# Fitting a nanobody to a CSN8/PSMD8/EIF3K domain

Our target was a CSN8/PSMD8/EIF3K domain-containing protein from Daphniidae, the water fleas, and the sequence may cover just one domain. The site was largely helical, mixing lysines and glutamates with hydrophobic side chains.

Target sequence: MSSKVVLFESTAQELEKQELEGASGLALADLHSQLLSIYLCNFDLCNAKFLWKRISNEEKTTFPLLGQIWEVGQKLWLKEHNSVFNLLRNTSWPPSIEPYMSCLEENLRLKSLQLIGKAYLSITSATFTELVGYVDHPEDAEKLLAKLQEEQGWTCDSASQLIIPKRQTAQNVPLMRNEEQLQSLTQFVSFLEN

Starting nanobody, 123 residues: EVQLLESGGGEVQPGGSLRLSCAASGFTFDLYDMSWYRQAPGKQREWVSIIFLSGRTIYAESVKGRFTISRDNAKNTLYLQMSSLRAEDTAVYYCARETLDLAGLLGSSSIYWGQGTLVTVKP

Folding the sequences together gives this model.
């Protein structure tokens, strides 16, 4: 259903194939930078960690971008999401991975909104802005709130500046929307049995 | 009522260009990330490109360098400029308003779709 979460899957598979075919030097470092970033934007932290472990210390020393990318992975692993927003905002990423880092930022913001909607009866505008990573961009926080009000039914008490999230329910889960996950589980079980 | 109406599709030779448009109404256009998707005959609908609120754009690898997404908030219109078209670009192209998946249920989300516009690239 969320096709953009999987949009980099074929790119990751091609990069994994090229890694096995024996890239070296700058080409290998560029490949690893992209693959690591794709894993992070999908929150595939296990594969990100395995990749980090297989990258040689010589490559890490020679290409410090890898360490900058992995610092983001470490913060995600530790669930330090505000630190991730700060890192993403304060780092200029090269064009080869900038789209993946943009995707990560948007995906992380969605996770923060999901948390706010489930965990808060009300939230101050200041805390909302911080949790969604817009401390230095309050106009973007205002746009996001306006979107939530229009699309999701959130409300804001303008006198108190409290934001009131709309309660989420699971009552309308369509059977057809679950089929992709069932297919994935079935394929995995079939693989193990064969 | 959210309405998205695509136009600009048609037949084109390989290497040719087309510009798709999507007229949007029923919502505050400049508050939403907007996307293009496409569906070739017999295949699943696939994502093509997104333009975020920030103005940043991301493209599927198969179209990167050939397609450009843009928007005109004053006209409530989303665009897709397609160049260097290939036979595999033949599909129905859909405009989409991206919806926040706050429930996170099994990866599903509500996306508002247009009716689509057919692009045919002759072999």
């Amino acid at each position: 259903m969320s096709s953009k979460v999987v949009l980099f899957e074929s790119t990751a598979q091609e990069l994994e194939k090229q890694e096995l075919e024996g890239a070296s030097g700058l080409a290998l470092a560029d490949l690893h930078s992209q693959l690591l970033s794709i894993y992070l934007c999908n929150f595939d932290l296990c594969n990100a960690k395995f990749l980090w472990k297989r990258i040689s210390n010589e490559e890490k020393t020679t290409f410090p971008l890898l360490g900058q990318i992995w610092e983001v992975g470490q913060k995600l692993w530790l669930k330090e999401h505000n630190s991730v927003f700060n890192l993403l905002r304060n780092t200029s990423w090269p064009p080869s991975i900038e789209p993946y880092m943009s995707c990560l930022e948007e995906n992380l913001r969605l996770k923060s909104l999901q948390l706010i909607g489930k965990a808060y009866l009300s939230i101050t505008s200041a805390t909302f802005t911080e949790l969604v990573g817009y401390v230095d961009h309050p106009e973007d926080a205002e746009k996001l709130l306006a979107k939530l009000q229009e699309e999701q039914g959130w409300t804001c008490d303008s006198a108190s500046q409290l934001i009131i999230p709309k309660r989420q329910t699971a009552q309308n889960v369509p059977l057809m929307r679950n089929e992709e996950q069932l297919q994935s589980l079935t394929q995995f079980v079939s693989f193990l049995e064969n | 009522e959210v309405q998205l109406l695509e136009s600009g599709g048609g037949e084109v030779q390989p290497g040719g260009s087309l510009r798709l448009s999507c007229a949007a109404s029923g919502f505050t256009f400049d508050l939403y990330d907007m996307s293009w998707y496409r569906q070739a005959p017999g295949k699943q609908r696939e994502w093509v490109s997104i333009i975020f609120l920030s103005g940043r754009t991301i493209y599927a690898e198969s179209v990167k360098g050939r397609f450009t997404i843009s928007r005109d908030n004053a006209k409530n219109t989303l665009y897709l400029q397609m160049s260097s078209l290939r036979a595999e670009d033949t599909a129905v192209y859909y405009c989409a308003r991206e919806t926040l998946d706050l429930a996170g249920l099994l990866g599903s989300s509500s996306i508002y779709w247009g009716q689509g516009t057919l692009v045919t690239v002759k072999p």

Numbering is sequential along each chain, rather than by an antibody scheme. All structures and binding effects were predicted from computer models, not measured.

At the start, the binder's CDR1 loop lay against target K143, A146, K147, E150 and E151. CDR2 met the stretch from target E98 to E106, and CDR3 reached target L110, L113, Q114 and Q152. Each mutant was made from the best binder so far, which we call the template, and compared with it.

## 1. L31Q and T99H

With L31Q and T99H, the predicted association seemed to deteriorate sharply. Binder L31 had rested on target K143, A146 and K147, and T99 on target E151. The mutant could not be placed reliably, so its contacts offered no explanation. We kept the template.

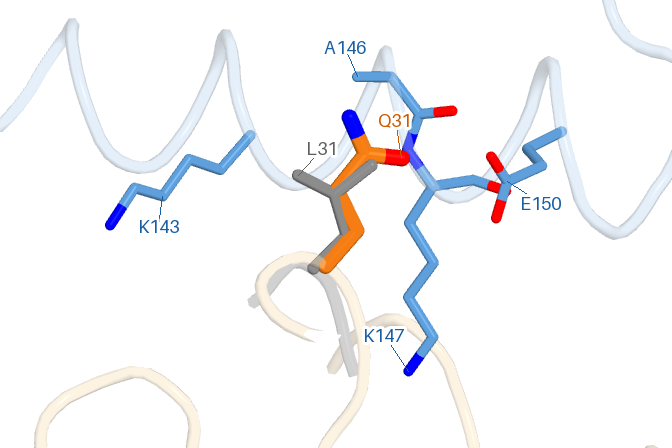
L31Q overlaid on the template's pose, with the old side chain gray, the new one orange, and target K143, A146, K147 and E150 blue. Only one of the repeated predictions is pictured each time, with dashes for its possible hydrogen bonds; some don't hold up in repeat predictions, and the text doesn't count them.

## 2. Y32R and T99D

Y32R with T99D was expected to improve binding greatly, and this became the template. Binder Y32 had lain against target K147, E150 and E151, hydrogen-bonding to E150. In a shifted pose, R32 formed salt bridges with both glutamates, though it sat near the positive K147.

Binder D99 kept threonine's contact with target E151, now between like charges, and binder R97 lost its bridge to that glutamate. The arginine's charge pairing plausibly outweighed these costs, but neither mutation was tested alone.

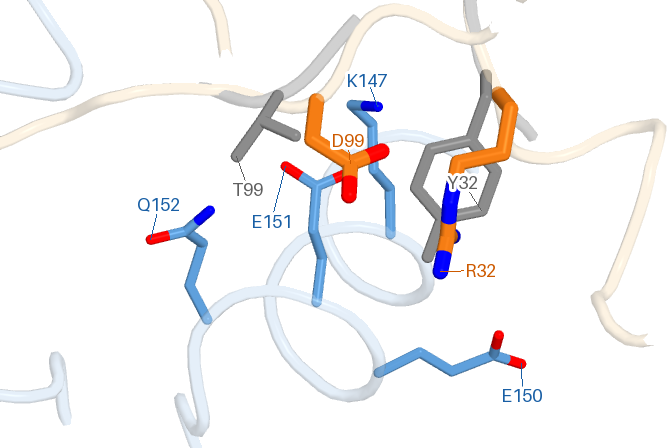
Y32R and T99D with target K147, E150, E151 and Q152.

## 3. R32N and L102T

Our calculations indicated that R32N with L102T strongly disfavored complex formation. Binder N32 hydrogen-bonded to target K147 but, being neutral, could not replace the salt bridges. Binder L102 had leaned on target Q152 and W154, whereas the smaller threonine only grazed Q114. The pose shifted, and either loss could have mattered. The template stayed.

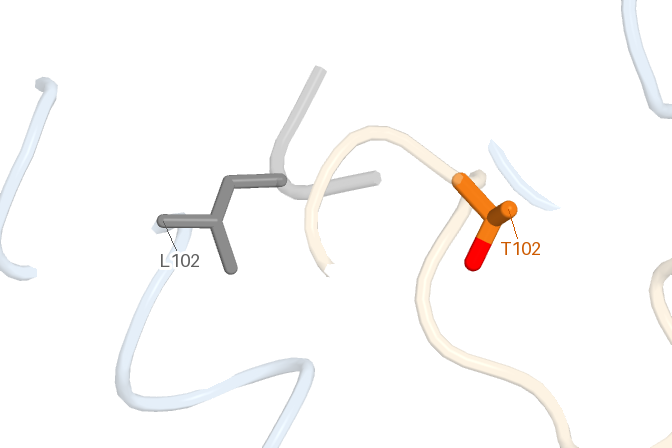
L102T, with the old binder overlaid on the new pose and no target residue near enough to draw.

## 4. R32N and S54H

With R32N and S54H, the modelled association seemed much poorer, so neither was kept. Binder N32 again traded the glutamate bridges for a hydrogen bond to target K147. Binder S54 had only skirted target E106, Y134 and D140, while histidine hydrogen-bonded to E106 and Y134 and rested on D140. Those new contacts may have been too little compensation for losing the arginine.

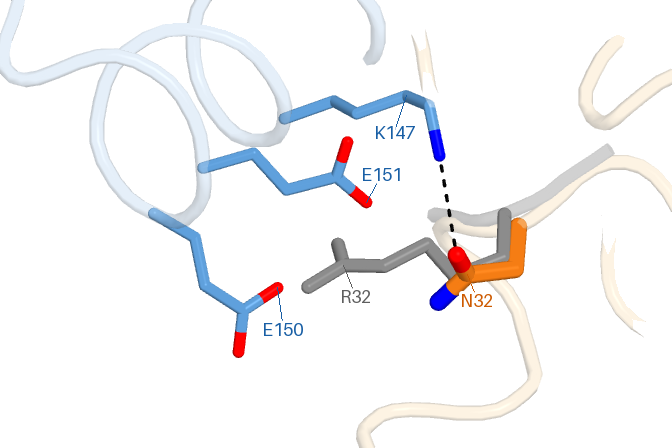
R32N with target K147, E150 and E151.

## 5. L31T and D101N

L31T with D101N was expected to weaken binding greatly. The binder lost its leucine contacts around target A146 and the hydrogen bond from D101 to target S2. It adopted a different pose, in which neither new residue found a lasting partner. We retained the template.

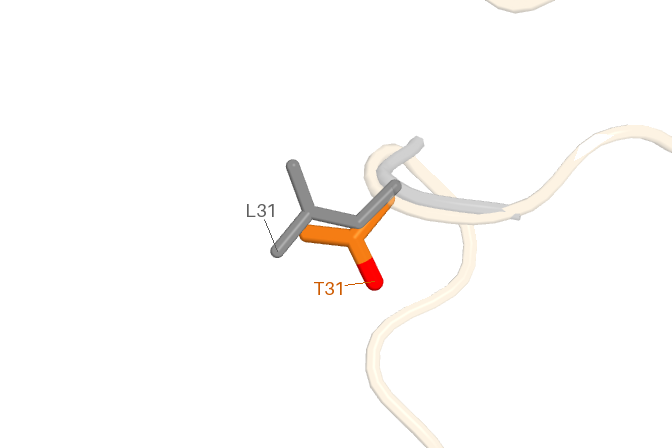
L31T, with the old binder overlaid on the new pose and no target residue within drawing range.

## 6. L31Y

Our calculations indicated that L31Y alone strongly disfavored complex formation, and it was dropped. Leucine had fitted against target K143, A146 and K147. A bulky aromatic ring may not suit that space, although no dependable pose emerged to show it.

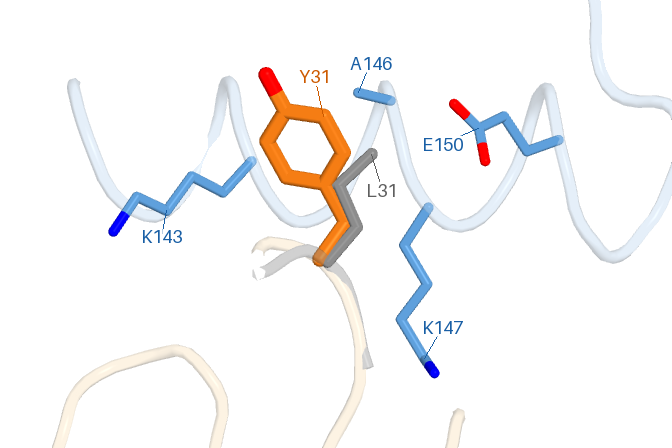
L31Y overlaid on the template's pose beside target K143, A146, K147 and E150.

## 7. R32Y and I58A

With R32Y and I58A, the predicted association seemed to fall steeply, leaving the template in place. Restoring tyrosine removed the charge facing target E150 and E151, while alanine shortened a side chain that had touched target F8, S102 and C103. The mutant's placement was uncertain, and we could not divide the blame.

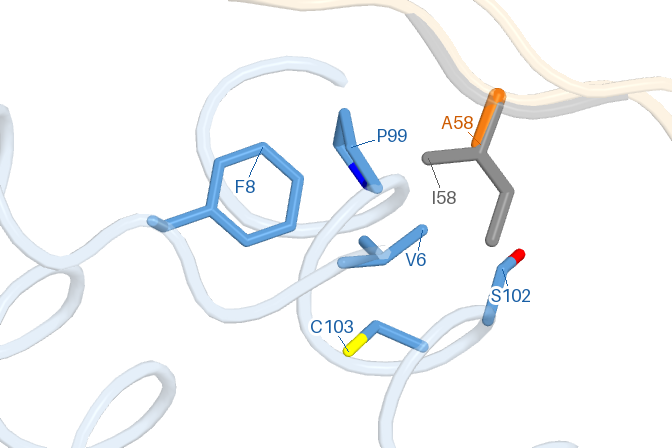
I58A overlaid on the template's pose beside target V6, F8, P99, S102 and C103.

## 8. L31G and G104N

L31G with G104N was expected to weaken binding severely, and was discarded. Glycine removed the side chain lying across target K143, A146 and K147. Asparagine may have disturbed the backbone hydrogen bond from binder G104 to target Q114, but we had no trustworthy pose to check.

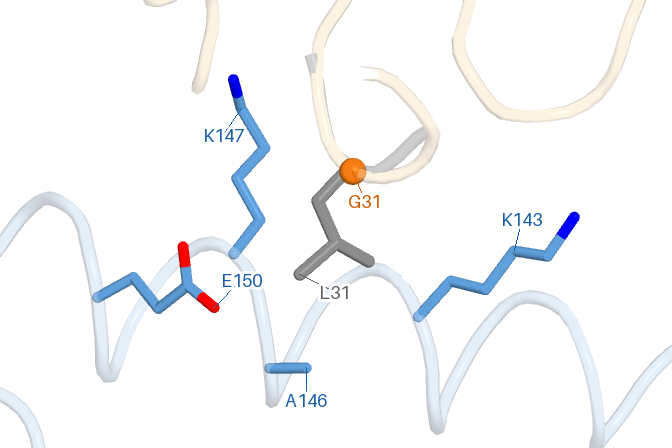
L31G overlaid on the template's pose beside target K143, A146, K147 and E150.

## 9. L100H and G107A

Our calculations indicated that L100H with G107A heavily disfavored the complex. Binder L100 had touched target K147, with backbone hydrogen bonds to E151 and Q152, whereas histidine lay against target L110. Binder A107 lost glycine's backbone bond to target V5. The pose shifted and binder L102 left target Q152 and W154, suggesting that CDR3 had been unseated. The template stood.

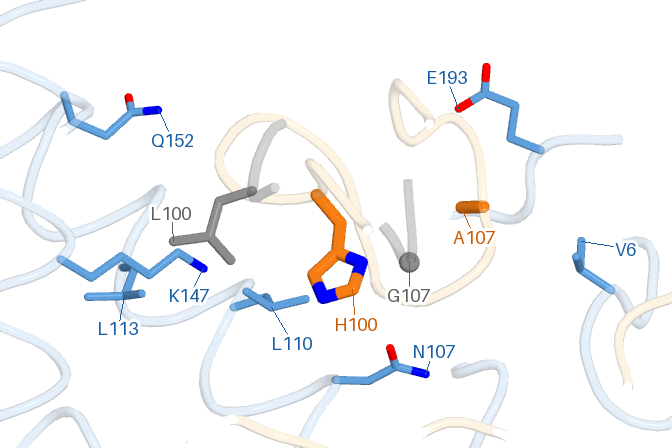
L100H and G107A with target residues including L110, L113, K147 and Q152.

## 10. L53F

With L53F, the predicted association seemed to improve, giving us a new template. Leucine had contacted target K143, L144 and K147. Phenylalanine kept these and reached target Y134 and D140, while binder D33 gained a salt bridge to target K147. Here we could credit a single mutation, probably because the broader ring covered more of this surface.

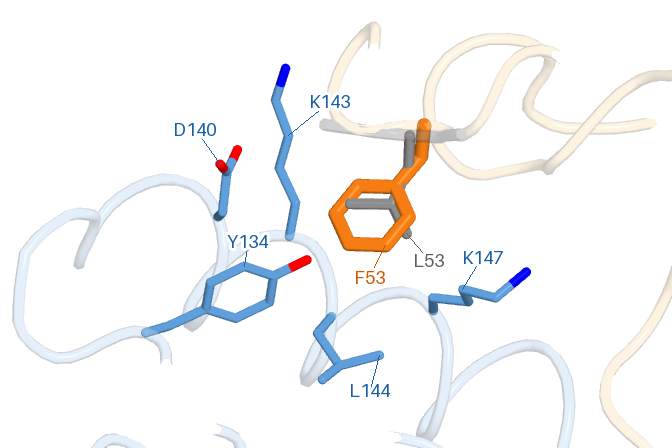
L53F with target Y134, D140, K143, L144 and K147.

## 11. R32H and L100K

R32H with L100K was expected to make binding much weaker, so we kept the template. Histidine, shorter and usually neutral, hydrogen-bonded to target E151 without the arginine's salt bridges. Binder K100 lay on target L110 in a shifted pose, lacking the backbone bonds to target E151 and Q152, much as H100 had.

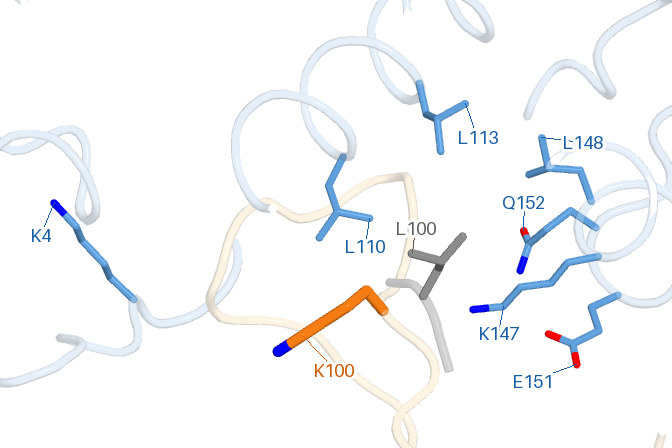
L100K with target residues including L110, K147, E151 and Q152.

## 12. G107R

Our calculations indicated that G107R was roughly neutral toward complex formation, and it was not adopted. Glycine had no stable contact in this template, and arginine merely brushed target V5, N107 and L110. The salt bridges from binder R32 to target E150 and from binder D33 to target K147 disappeared, suggesting that neither was indispensable.

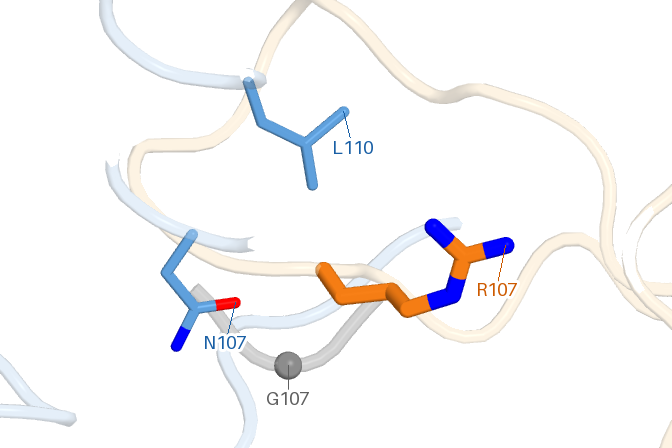
G107R near target N107 and L110, with the old binder overlaid on the new pose.

## 13. I50H

With I50H, the computed association seemed to deteriorate badly. Isoleucine had only grazed target K4, and histidine held no lasting contact. However, the pose shifted, parting binder W47 from target F8 and binder I58 from target C103. Isoleucine, which we kept, may therefore support its neighbors on the binding face.

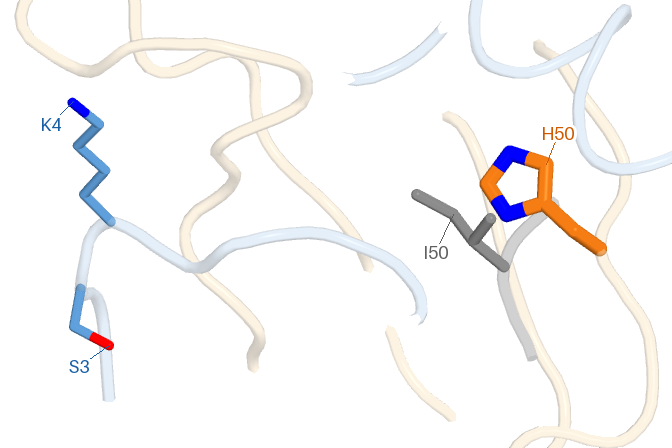
I50H with target S3 and K4.

## 14. I50D and L105N

I50D with L105N was expected to weaken binding, and the template stayed. Binder D50 turned a slight contact with target K4 into a salt bridge, while N105 lost leucine's light touch on target Q114. The contacts alone did not explain the decline, though giving up hydrophobic side chains may have contributed.

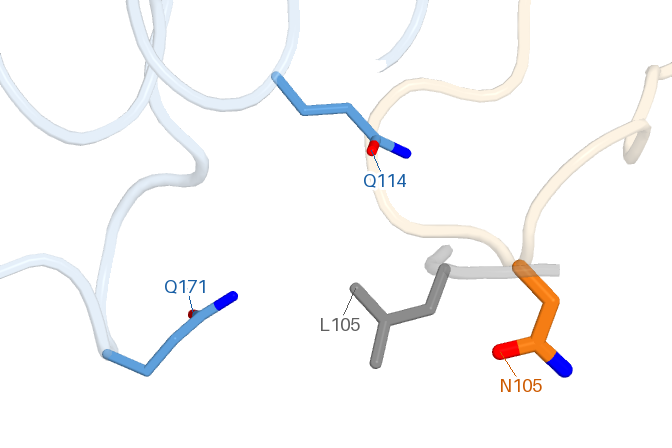
L105N with target Q114 and Q171.

## 15. D33G and L105V

Our calculations indicated that D33G with L105V strongly disfavored the complex. Glycine removed the salt bridge to target K147, and valine skimmed target F43 and K111 instead of Q114. As the pose shifted, binder T28 lost target E150 and binder L31 lost target K143 and A146, suggesting a wider disturbance of CDR1. Neither mutation went forward.

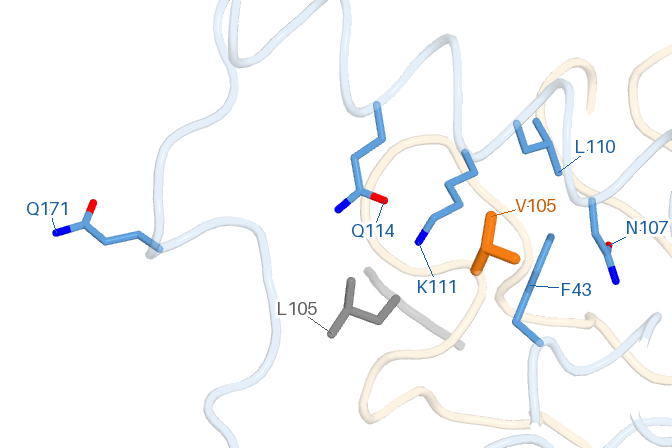
L105V with target residues including F43, N107, K111 and Q114.

## 16. L31I and A103T

With L31I and A103T, the predicted association seemed to improve, and both entered the template. Isoleucine preserved leucine's contacts and added target E150. Binder A103 had lightly touched target Q168, T169 and Q171, whereas threonine brushed Q114. Elsewhere, the backbone of binder E98 gained a hydrogen bond to target K147, and binder L100 reached target L148. A closer fit of both loops was plausible, but the mutations' shares remained unknown.

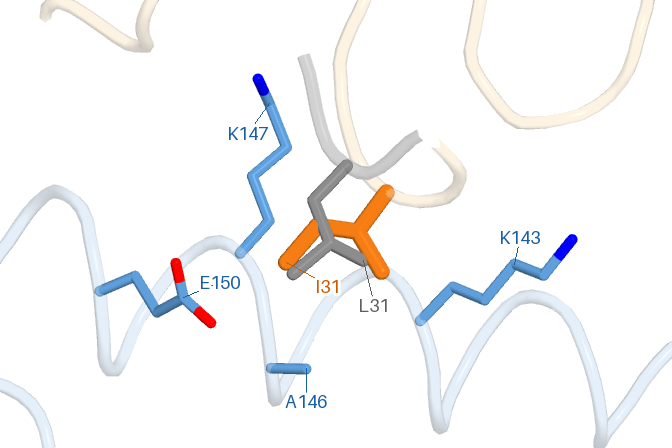
L31I with target K143, A146, K147 and E150.

## 17. L102Y and S108T

L102Y with S108T was expected to weaken binding. Tyrosine retained target Q152 but lost leucine's contact with L113 and its backbone bond to Q114. Threonine lost serine's faint contacts with target S2, S3 and V5. Binder G104 also released target Q114, so perhaps the ring displaced CDR3. We kept the template.

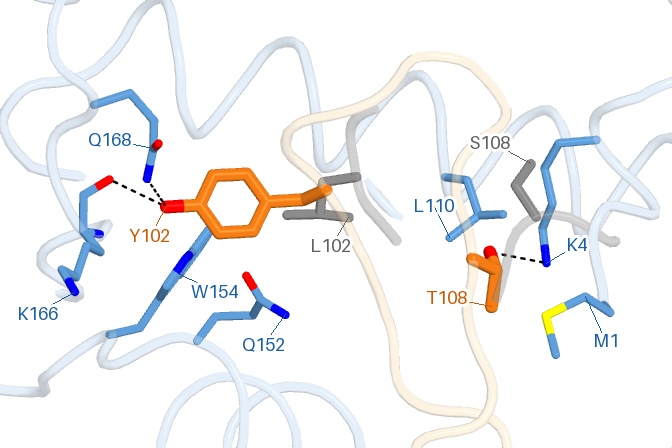
L102Y and S108T with target residues including K4, L110, Q152 and W154.

## What this target wants from a binder

The best design was mutant 16, carrying L31I, Y32R, L53F, T99D and A103T. It was predicted to bind far better than the start, with a confidently modelled interface.

Final sequence: EVQLLESGGGEVQPGGSLRLSCAASGFTFDIRDMSWYRQAPGKQREWVSIIFFSGRTIYAESVKGRFTISRDNAKNTLYLQMSSLRAEDTAVYYCAREDLDLTGLLGSSSIYWGQGTLVTVKP

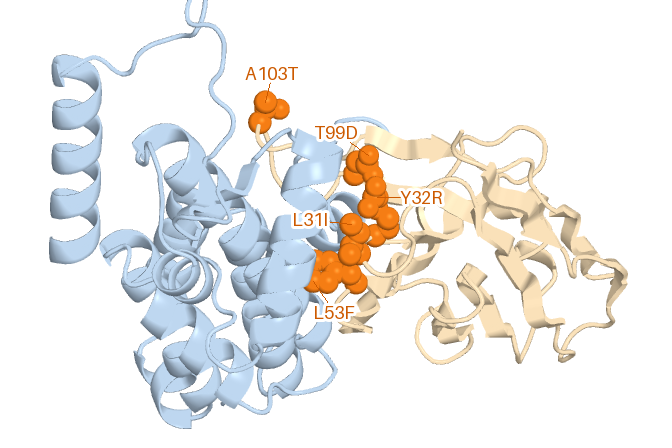
The final complex, with the target pale blue, the binder pale orange and side chains that differ from the start as orange spheres.

The predictions favored hydrophobic cover around target K143 and K147, whose long side chains offer nonpolar surface as well as charge. That meant isoleucine or leucine at binder position 31 and phenylalanine at 53. Alongside, they favored complementary charges, with binder R32 facing target E150 and E151 and, less certainly, binder D33 facing target K147.

The favored designs also kept binder L100, L102 and G104, whose backbones bonded to target E151, Q152 or Q114. In CDR2 they retained I50, with F52, R56 and I58 against the stretch from target S102 to E106.

The predictions argued most directly against tyrosine at binder position 31 and histidine at 50. Paired mutations also cautioned against glycine or polar residues at 31, losing arginine at 32, and replacing the leucines at 100 and 102. A new hydrogen bond or salt bridge did not guarantee better predicted binding.